# Side-chain changes in a minibinder against a methyltransferase DNA-binding domain protein

Target sequence: MPKVSKSQSAFAQAVYQLVRAIPKGKVMTYGQVAALLGHPRAAQQVGWVLHWSDFKEVPYQRVVNRFGSLADGYTRGGRQAHKFDLESEGIEVQDDMTIDLDRYLWHPPVKAVPKLARPEDLVLIDFASRPPRSNKIR

Starting binder sequence: SEETLRRFQALARRGKRRAQRMKRNGATQKEIFQEIIEINLALDEKYDVSDEALNNAFASMMGVLNE

The predicted pose of the binder on its target:
Amino acid sequence: MPKVSKSQSAFAQAVYQLVRAIPKGKVMTYGQVAALLGHPRAAQQVGWVLHWSDFKEVPYQRVVNRFGSLADGYTRGGRQAHKFDLESEGIEVQDDMTIDLDRYLWHPPVKAVPKLARPEDLVLIDFASRPPRSNKIR
Amino acid sequence: SEETLRRFQALARRGKRRAQRMKRNGATQKEIFQEIIEINLALDEKYDVSDEALNNAFASMMGVLNE
Repeated sequence: MPKVSKSQSAFAQAVYQLVRAIPKGKVMTYGQVAALLGHPRAAQQVGWVLHWSDFKEVPYQRVVNRFGSLADGYTRGGRQAHKFDLESEGIEVQDDMTIDLDRYLWHPPVKAVPKLARPEDLVLIDFASRPPRSNKIR
Repeated sequence: SEETLRRFQALARRGKRRAQRMKRNGATQKEIFQEIIEINLALDEKYDVSDEALNNAFASMMGVLNE
């Protein structure tokens, strides 16, 4: 069932929905999530969305960077807590605090990928549609 | 292009001022963060600027949460 909240960004909701679909024992990368949602340059934004997550149903432990590295900013215990959570799902964490993406990367089916509407023109119109005032002084 | 970068940077600064205005008006940290995300996605979609320019604008806006 889709979750709709008027006070939350559509991108953040799409990230949550996609990450919730990651099966136990599999992972995605921040960049993979961003690219599948139509914003391939938004990996940082995905990371911050997950960092600010307060939903208990979002398995954010299942998202790693493009090297398979665990997150230093992982909630209560940093990389060690991230390692513990991944290992509890059967994911092998290597000595350098990475996982083998060839083994664990999930490639979602099309139906699991939310369709993200384009950013509202209203947001851009609020500051882009107002002509800047000409300042002849400099 | 240089003009594209200038327009992007100008709009990014206006987006940052919007986030600052939200903070002054009592918006929560989460509400401000979510608006910053939407602004950056809109800028990314509209302007073909370097990854560095996009990331710098995002980091600058995220700084509002710590002001």

The target was a methylated-DNA-[protein]-cysteine S-methyltransferase DNA binding domain-containing protein from candidate phyla bacteria. Its binding site combined a largely hydrophobic helical surface (F11, Q45, W48, V49 and W52), polar loop residues (S9, H39 and R41) and a C-terminal stretch around F127. The binder, 67 residues in three helices, met this site mainly through helices 2 and 3.

All structures and binding effects described here were computed, not measured. Each trial altered the best design so far, called the current lead, and was compared with it.

## Trial 1: N to Y at position 40

Binder N40, on helix 2, only grazed target Q45. The change to Y gave a better predicted binder, which became the current lead. Y40 hydrogen-bonded to the backbone of target R41 and packed against A42 and Q45, while the pose shifted and binder L11 left target F127. The longer side chain probably bridged a gap that asparagine could not.

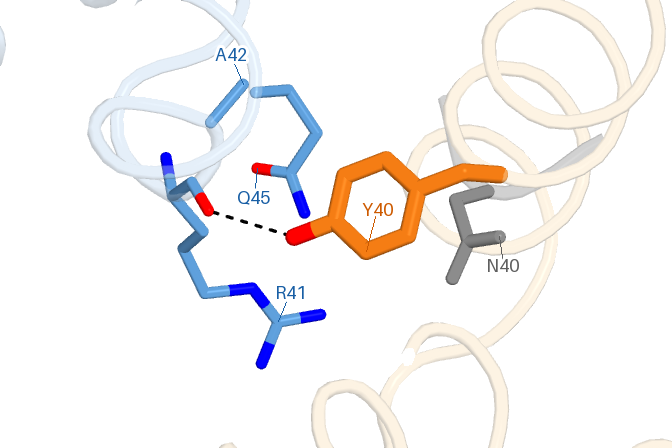
N to Y at position 40, with the old side chain gray, the new one orange and target R41, A42 and Q45 blue. Here and below, any dashes link polar atoms that lie close in one sampled model; the discussion ignores those that don't recur across predictions.

## Trial 2: I to V at position 37 and V to Y at position 49

Binder I37, on helix 2, rested against target F11 and Q45, and the backbone of binder loop residue V49 hydrogen-bonded to target R41. With both changes made, recognition of the target was predicted to deteriorate sharply. In a shifted pose, Y49 kept the backbone bond, but V37 lost target Q45, and binder K30 lost its salt bridge to target D54. Shortening residue 37 may have loosened the packing, although neither change was tested alone.

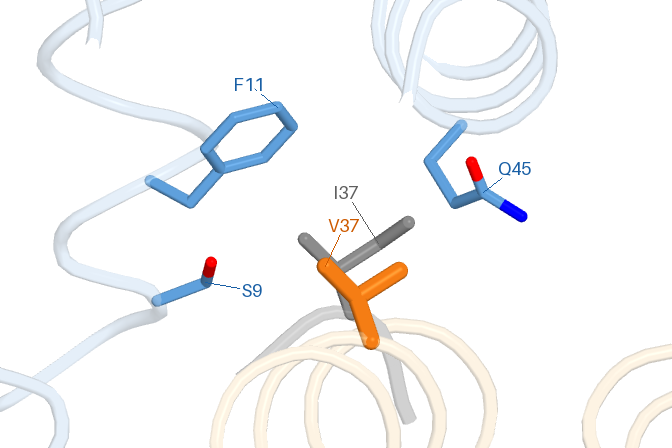
I to V at position 37, with target S9, F11 and Q45.

## Trial 3: E to L at position 38 and K to F at position 46

On helix 2, binder E38 hydrogen-bonded to target S9 and the backbone of A10 and F11, whereas binder K46 had no lasting contact. The modelled interface after both changes was plausibly as stable as before, and neither was kept. L38 lost those bonds, F46 lay against target P119 and V123, and the shifted pose brought helix 1 against target F127. These gains may have offset the loss.

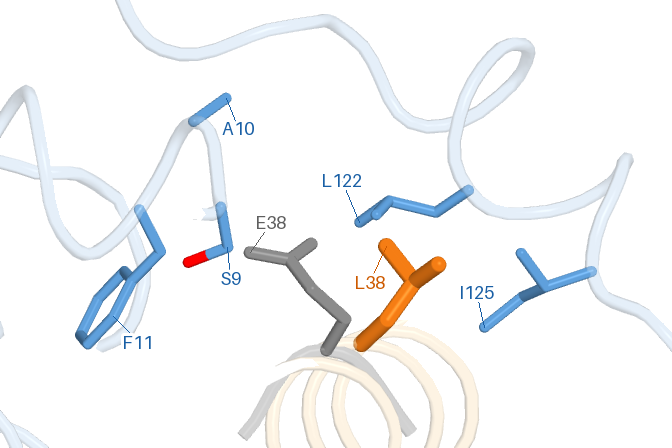
E to L at position 38, with target S9, A10, F11, L122 and I125.

## Trial 4: F to L at position 58

Binder F58, on helix 3, packed against target Q44, Q45 and W48. The change to L gave a far worse predicted binder, which could not be placed reliably on the target. Leucine is also hydrophobic, but probably lacked the broad, flat face that suited this patch.

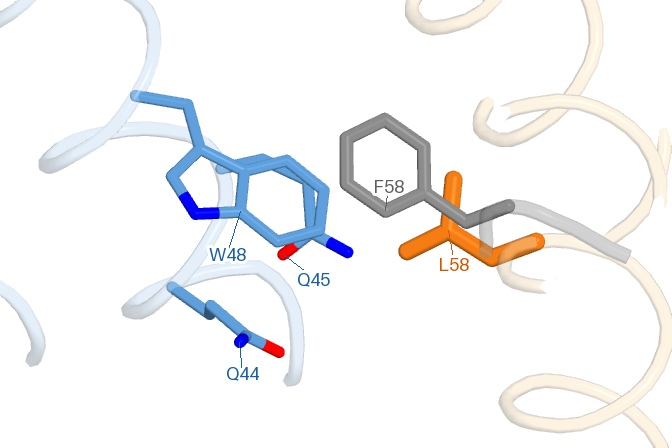
F to L at position 58, with target Q44, Q45 and W48.

## Trial 5: R to M at position 14

Binder R14, on helix 1, merely brushed target F127. With M in its place, recognition was predicted to continue essentially unaltered. M14 found no steady partner, while a shift in pose brought binder A42 to target P119 and binder D44 to target H39. The arginine apparently contributed little.

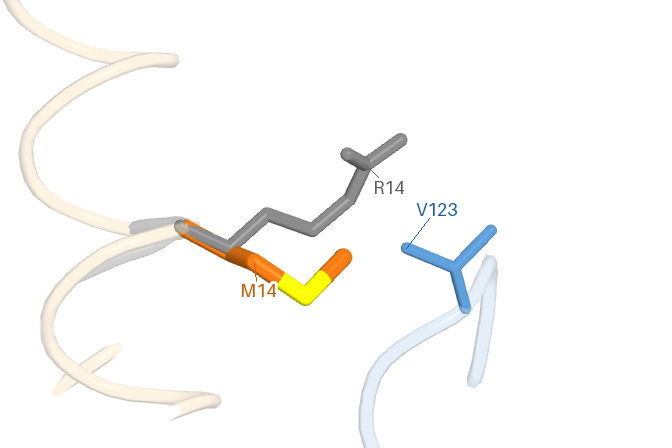
R to M at position 14, with target V123 and the old binder laid onto the new pose.

## Trial 6: Y to L at position 40 and M to E at position 62

Binder Y40 touched target R41, A42 and Q45, and binder M62, on helix 3, lay against target W48. After both changes the modelled interface was plausibly far less stable, and no dependable pose emerged. Leucine cannot make the tyrosine's hydrogen bond, and glutamate would put a charge against a hydrophobic ring. Either or both could have been responsible.

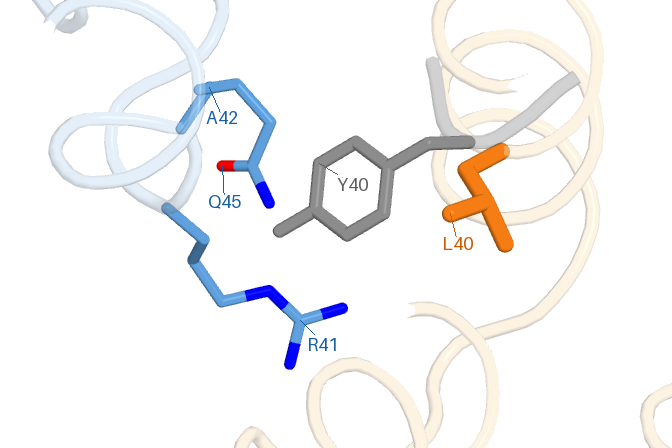
Y to L at position 40, with target R41, A42 and Q45 and the variant laid onto the earlier design's pose.

## Trial 7: S to N at position 50 and L to F at position 54

Binder S50, in the loop before helix 3, lightly touched target R41, and binder L54, on that helix, packed against the same arginine. Together the changes gave a much worse predicted binder, with an uncertain position on the target. The larger side chains may have crowded R41, but their effects could not be separated.

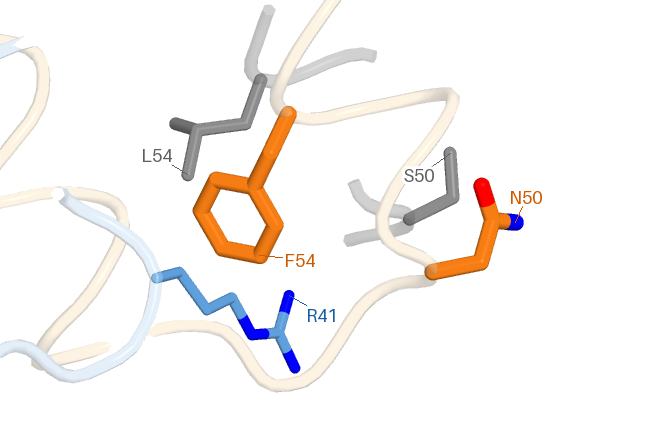
L to F at position 54 and S to N at position 50, with target R41.

## Trial 8: A to I at position 42

Binder A42, on helix 2, sat against target L122. Once it became I, recognition was expected to remain much the same. The pose shifted, I42 met target L124 instead, and binder L65 left target W52. The extra bulk seemed to trade one hydrophobic contact for another.

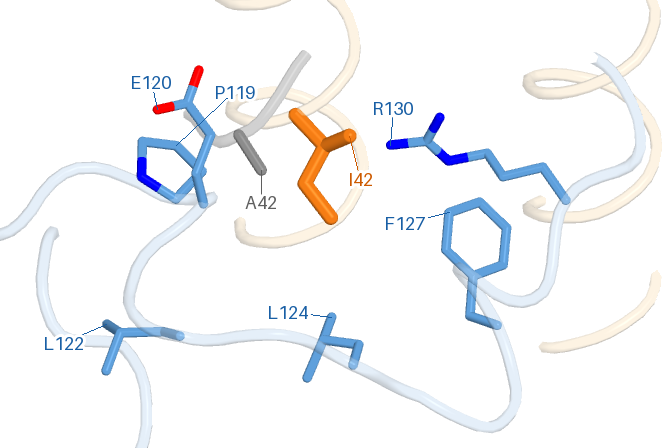
A to I at position 42, with target P119, E120, L122, L124, F127 and R130.

## Trial 9: F to K at position 58

The ring of binder F58 lay across target Q44, Q45 and W48. After the change to K, the computed interface was plausibly much less stable, and no trustworthy pose was found. Neither a flexible, charged side chain nor leucine had replaced phenylalanine, suggesting that the ring's shape mattered.

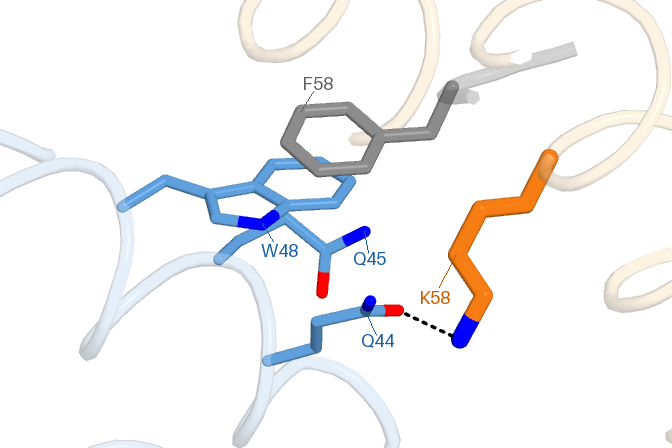
F to K at position 58, with target Q44, Q45 and W48.

## Trial 10: V to I at position 49

Binder V49 held target R41 through a backbone hydrogen bond. Replacing it with I brought no appreciable change in predicted binding. The bond survived a shift in pose, probably because a main-chain contact depends little on the side chain.

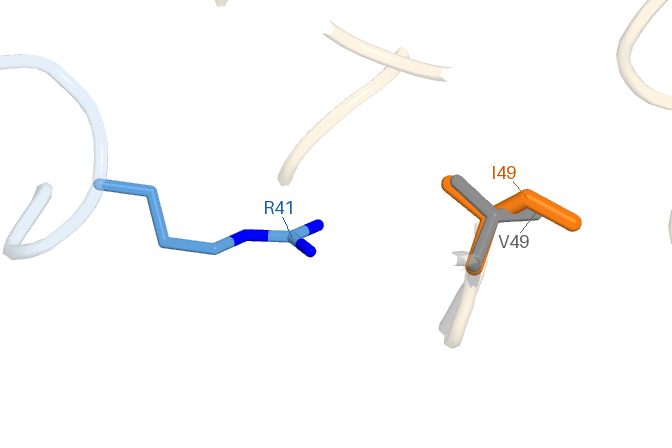
V to I at position 49, with target R41.

## Trial 11: L to M at position 11 and V to M at position 49

Binder L11, on helix 1, leaned on target L124, while binder V49 made its backbone bond to target R41. With methionine at both positions, recognition was predicted to continue about as before. The pose moved and M11 had no persistent contact, but M49 kept the bond. Neither original side chain appeared essential.

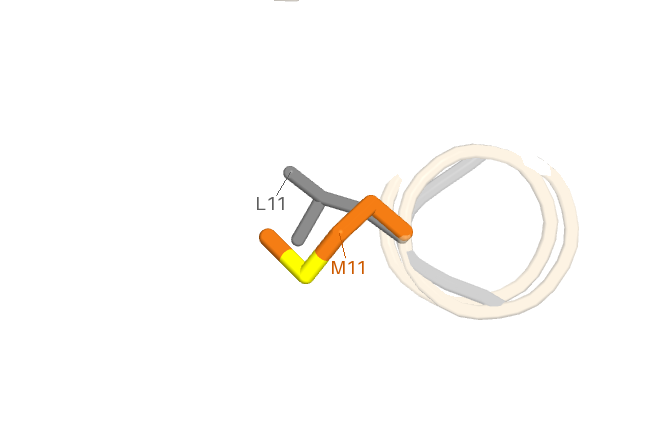
L to M at position 11, with the old binder laid onto the new pose and no target residue near enough to draw.

## Trial 12: E to F at position 38

Binder E38 hydrogen-bonded to target S9, A10 and F11. After the change to F, the modelled interface was plausibly far less stable. In a shifted pose, F38 packed against target S7, Q8, P119 and I125, and binder Q34 lost target S9. The new packing apparently could not repay the loss of a carboxylate, which is well suited to accepting bonds from a serine hydroxyl and backbone amides.

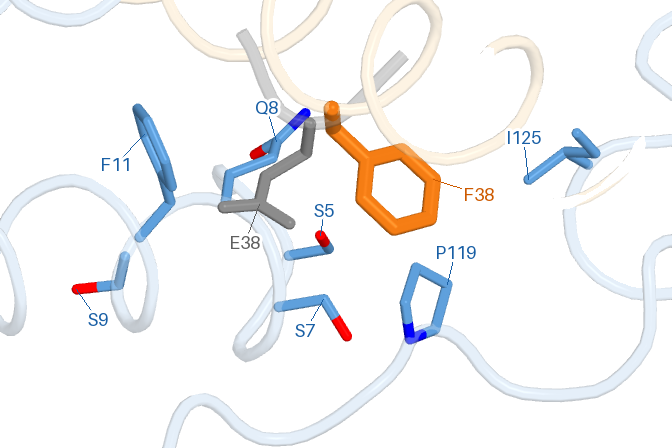
E to F at position 38, with target S5, S7, Q8, S9, F11, P119 and I125.

## Trial 13: R to Y at position 14

Binder R14 made only glancing contact with target F127. The change to Y left predicted binding about the same. Y14 packed against F127 and binder D44 bonded to target H39, while binder L65 left target W52. With R, M and Y faring alike, position 14 seemed permissive.

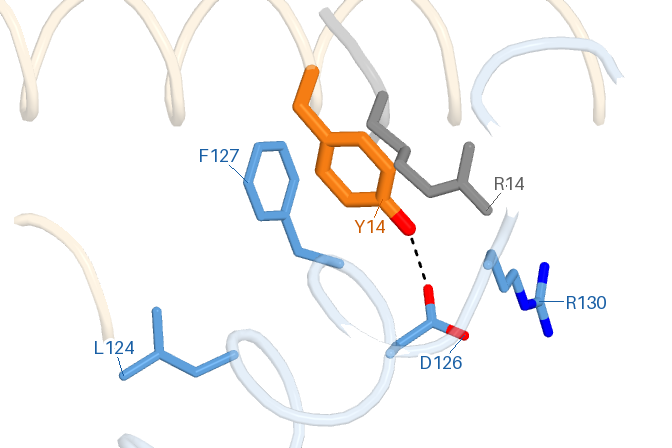
R to Y at position 14, with target L124, D126, F127 and R130.

## Trial 14: E to M at position 38

Binder E38 bonded to target S9 and the neighbouring backbone. With M substituted, recognition was predicted to deteriorate. M38 only skimmed target A10 and F11, and binder A42 lost target L122. Methionine has a similar reach to glutamate, so the missing hydrogen bonds were the likely cause. This also suggested that F46 had compensated for L38 in trial 3.

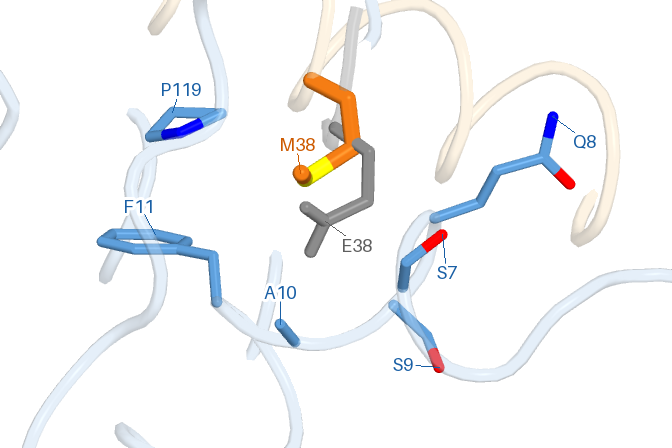
E to M at position 38, with target S7, Q8, S9, A10, F11 and P119.

## Trial 15: Q to F at position 34

Binder Q34, on helix 2, rested on target S9. After the change to F, the modelled interface was plausibly far more stable, and this design, carrying F34 and Y40, became the current lead. F34 retained target S9 and added A12, although binder L65 left target W52. The rigid ring probably covered the surface around the small alanine better than a flexible, polar glutamine.

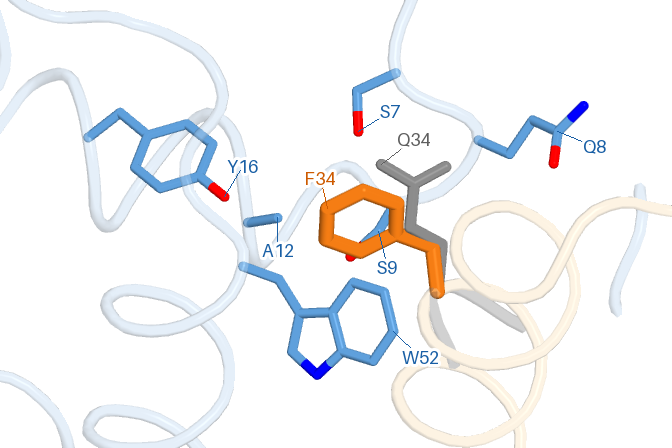
Q to F at position 34, with target S7, Q8, S9, A12, Y16 and W52.

## Trial 16: Y to W at position 47

Binder Y47, in the loop after helix 2, scarcely reached target R41. The change to W made no real difference to predicted binding. The pose shifted, but the contact stayed marginal, so the larger ring presumably had little to pack against.

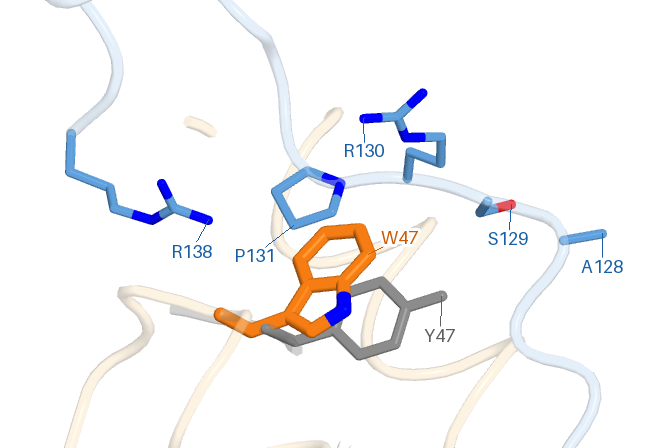
Y to W at position 47, with target A128, S129, R130, P131 and R138.

## Trial 17: F to Y at position 33

Binder F33, on helix 2, nestled against target W48, V49 and W52. With Y there, recognition was expected to deteriorate. Y33 hydrogen-bonded to the backbone of target W48 and V49 and still touched both tryptophans. However, binder Q29, I37 and Y40 lost, respectively, packing with target W52, packing with target V49 and a hydrogen bond to target Q45. Accommodating the hydroxyl at the ring's tip may have cost more than its bonds returned.

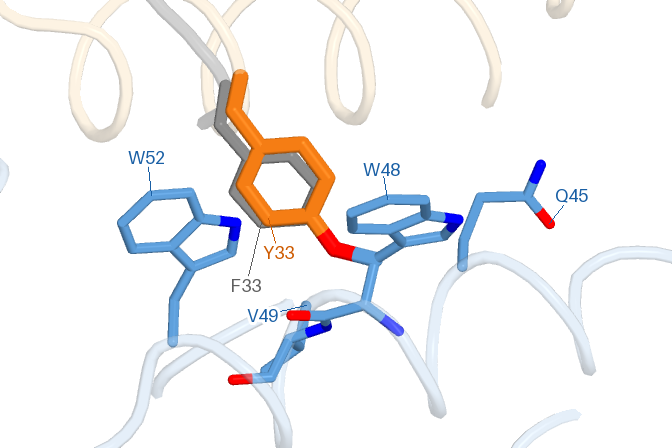
F to Y at position 33, with target Q45, W48, V49 and W52.

## Trial 18: Y to N at position 40

In the current lead, binder Y40 hydrogen-bonded to target Q45 and the R41 backbone, and packed against target A42 and Q45. After the return to N, the computed interface was plausibly less stable. N40 hardly reached Q45, suggesting that tyrosine's length still mattered with binder F34 present.

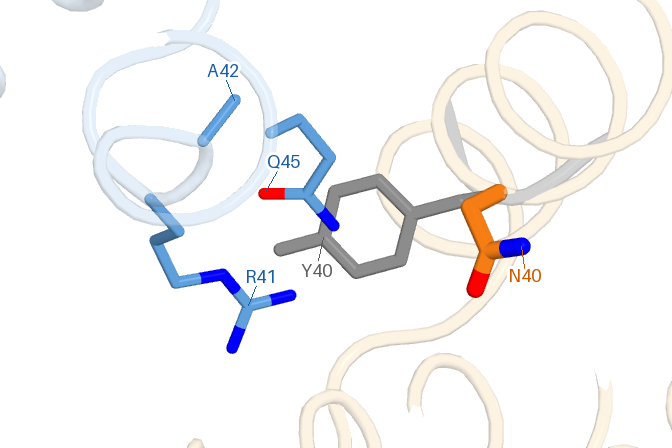
Y to N at position 40, with target R41, A42 and Q45.

## Trial 19: F to T at position 33 and D to Q at position 51

Binder F33 touched target W48, V49 and W52, and binder D51, on helix 3, formed a salt bridge with target R41. The two changes gave a better predicted binder, which became the current lead. T33 kept both tryptophans, and Q51 packed against R41. As the pose shifted, binder F34 gained target V49 and W52, while binder I37 lost target V49 and binder Y40 lost its bond to target Q45. A smaller residue 33 may have made room for F34, but neither change could be credited alone.

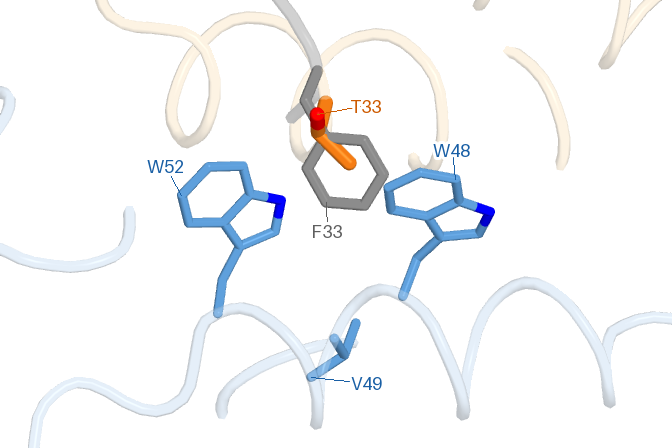
F to T at position 33, with target W48, V49 and W52.

## The final design

The best design overall came from trial 19. It differed from the start by T33, F34, Y40 and Q51, was predicted to bind far better, and had a confidently modelled interface.

Final binder sequence: SEETLRRFQALARRGKRRAQRMKRNGATQKEITFEIIEIYLALDEKYDVSQEALNNAFASMMGVLNE

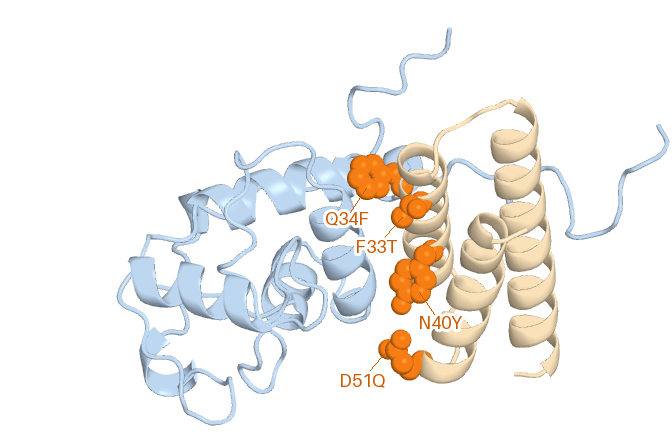
The whole final complex, with the target pale blue, the binder pale orange and side chains that differ from the start as orange spheres.

## What this target wants from a binder

The predictions favored an interface carried by binder helices 2 and 3. On helix 2, they favored phenylalanine at 34 to cover target S9 and A12, glutamate at 38 to bond with target S9 and the A10 and F11 backbone, and tyrosine at 40 to reach the backbone of target R41. On helix 3, they favored phenylalanine at 58 against target Q44, Q45 and W48. Threonine at 33 and glutamine at 51 were favored as a pair. Binder I37, L54 and M62 seemed worth keeping, although each was changed only alongside another residue.

Binder positions 11, 14, 42 and 47 tolerated the replacements tried without predicted gain, as did position 49 with I or M. The predictions argued against leucine or lysine at 58, tyrosine at 33, and a hydrophobic residue at 38 without compensation elsewhere. In these models, a new contact had to be weighed against the interactions it displaced.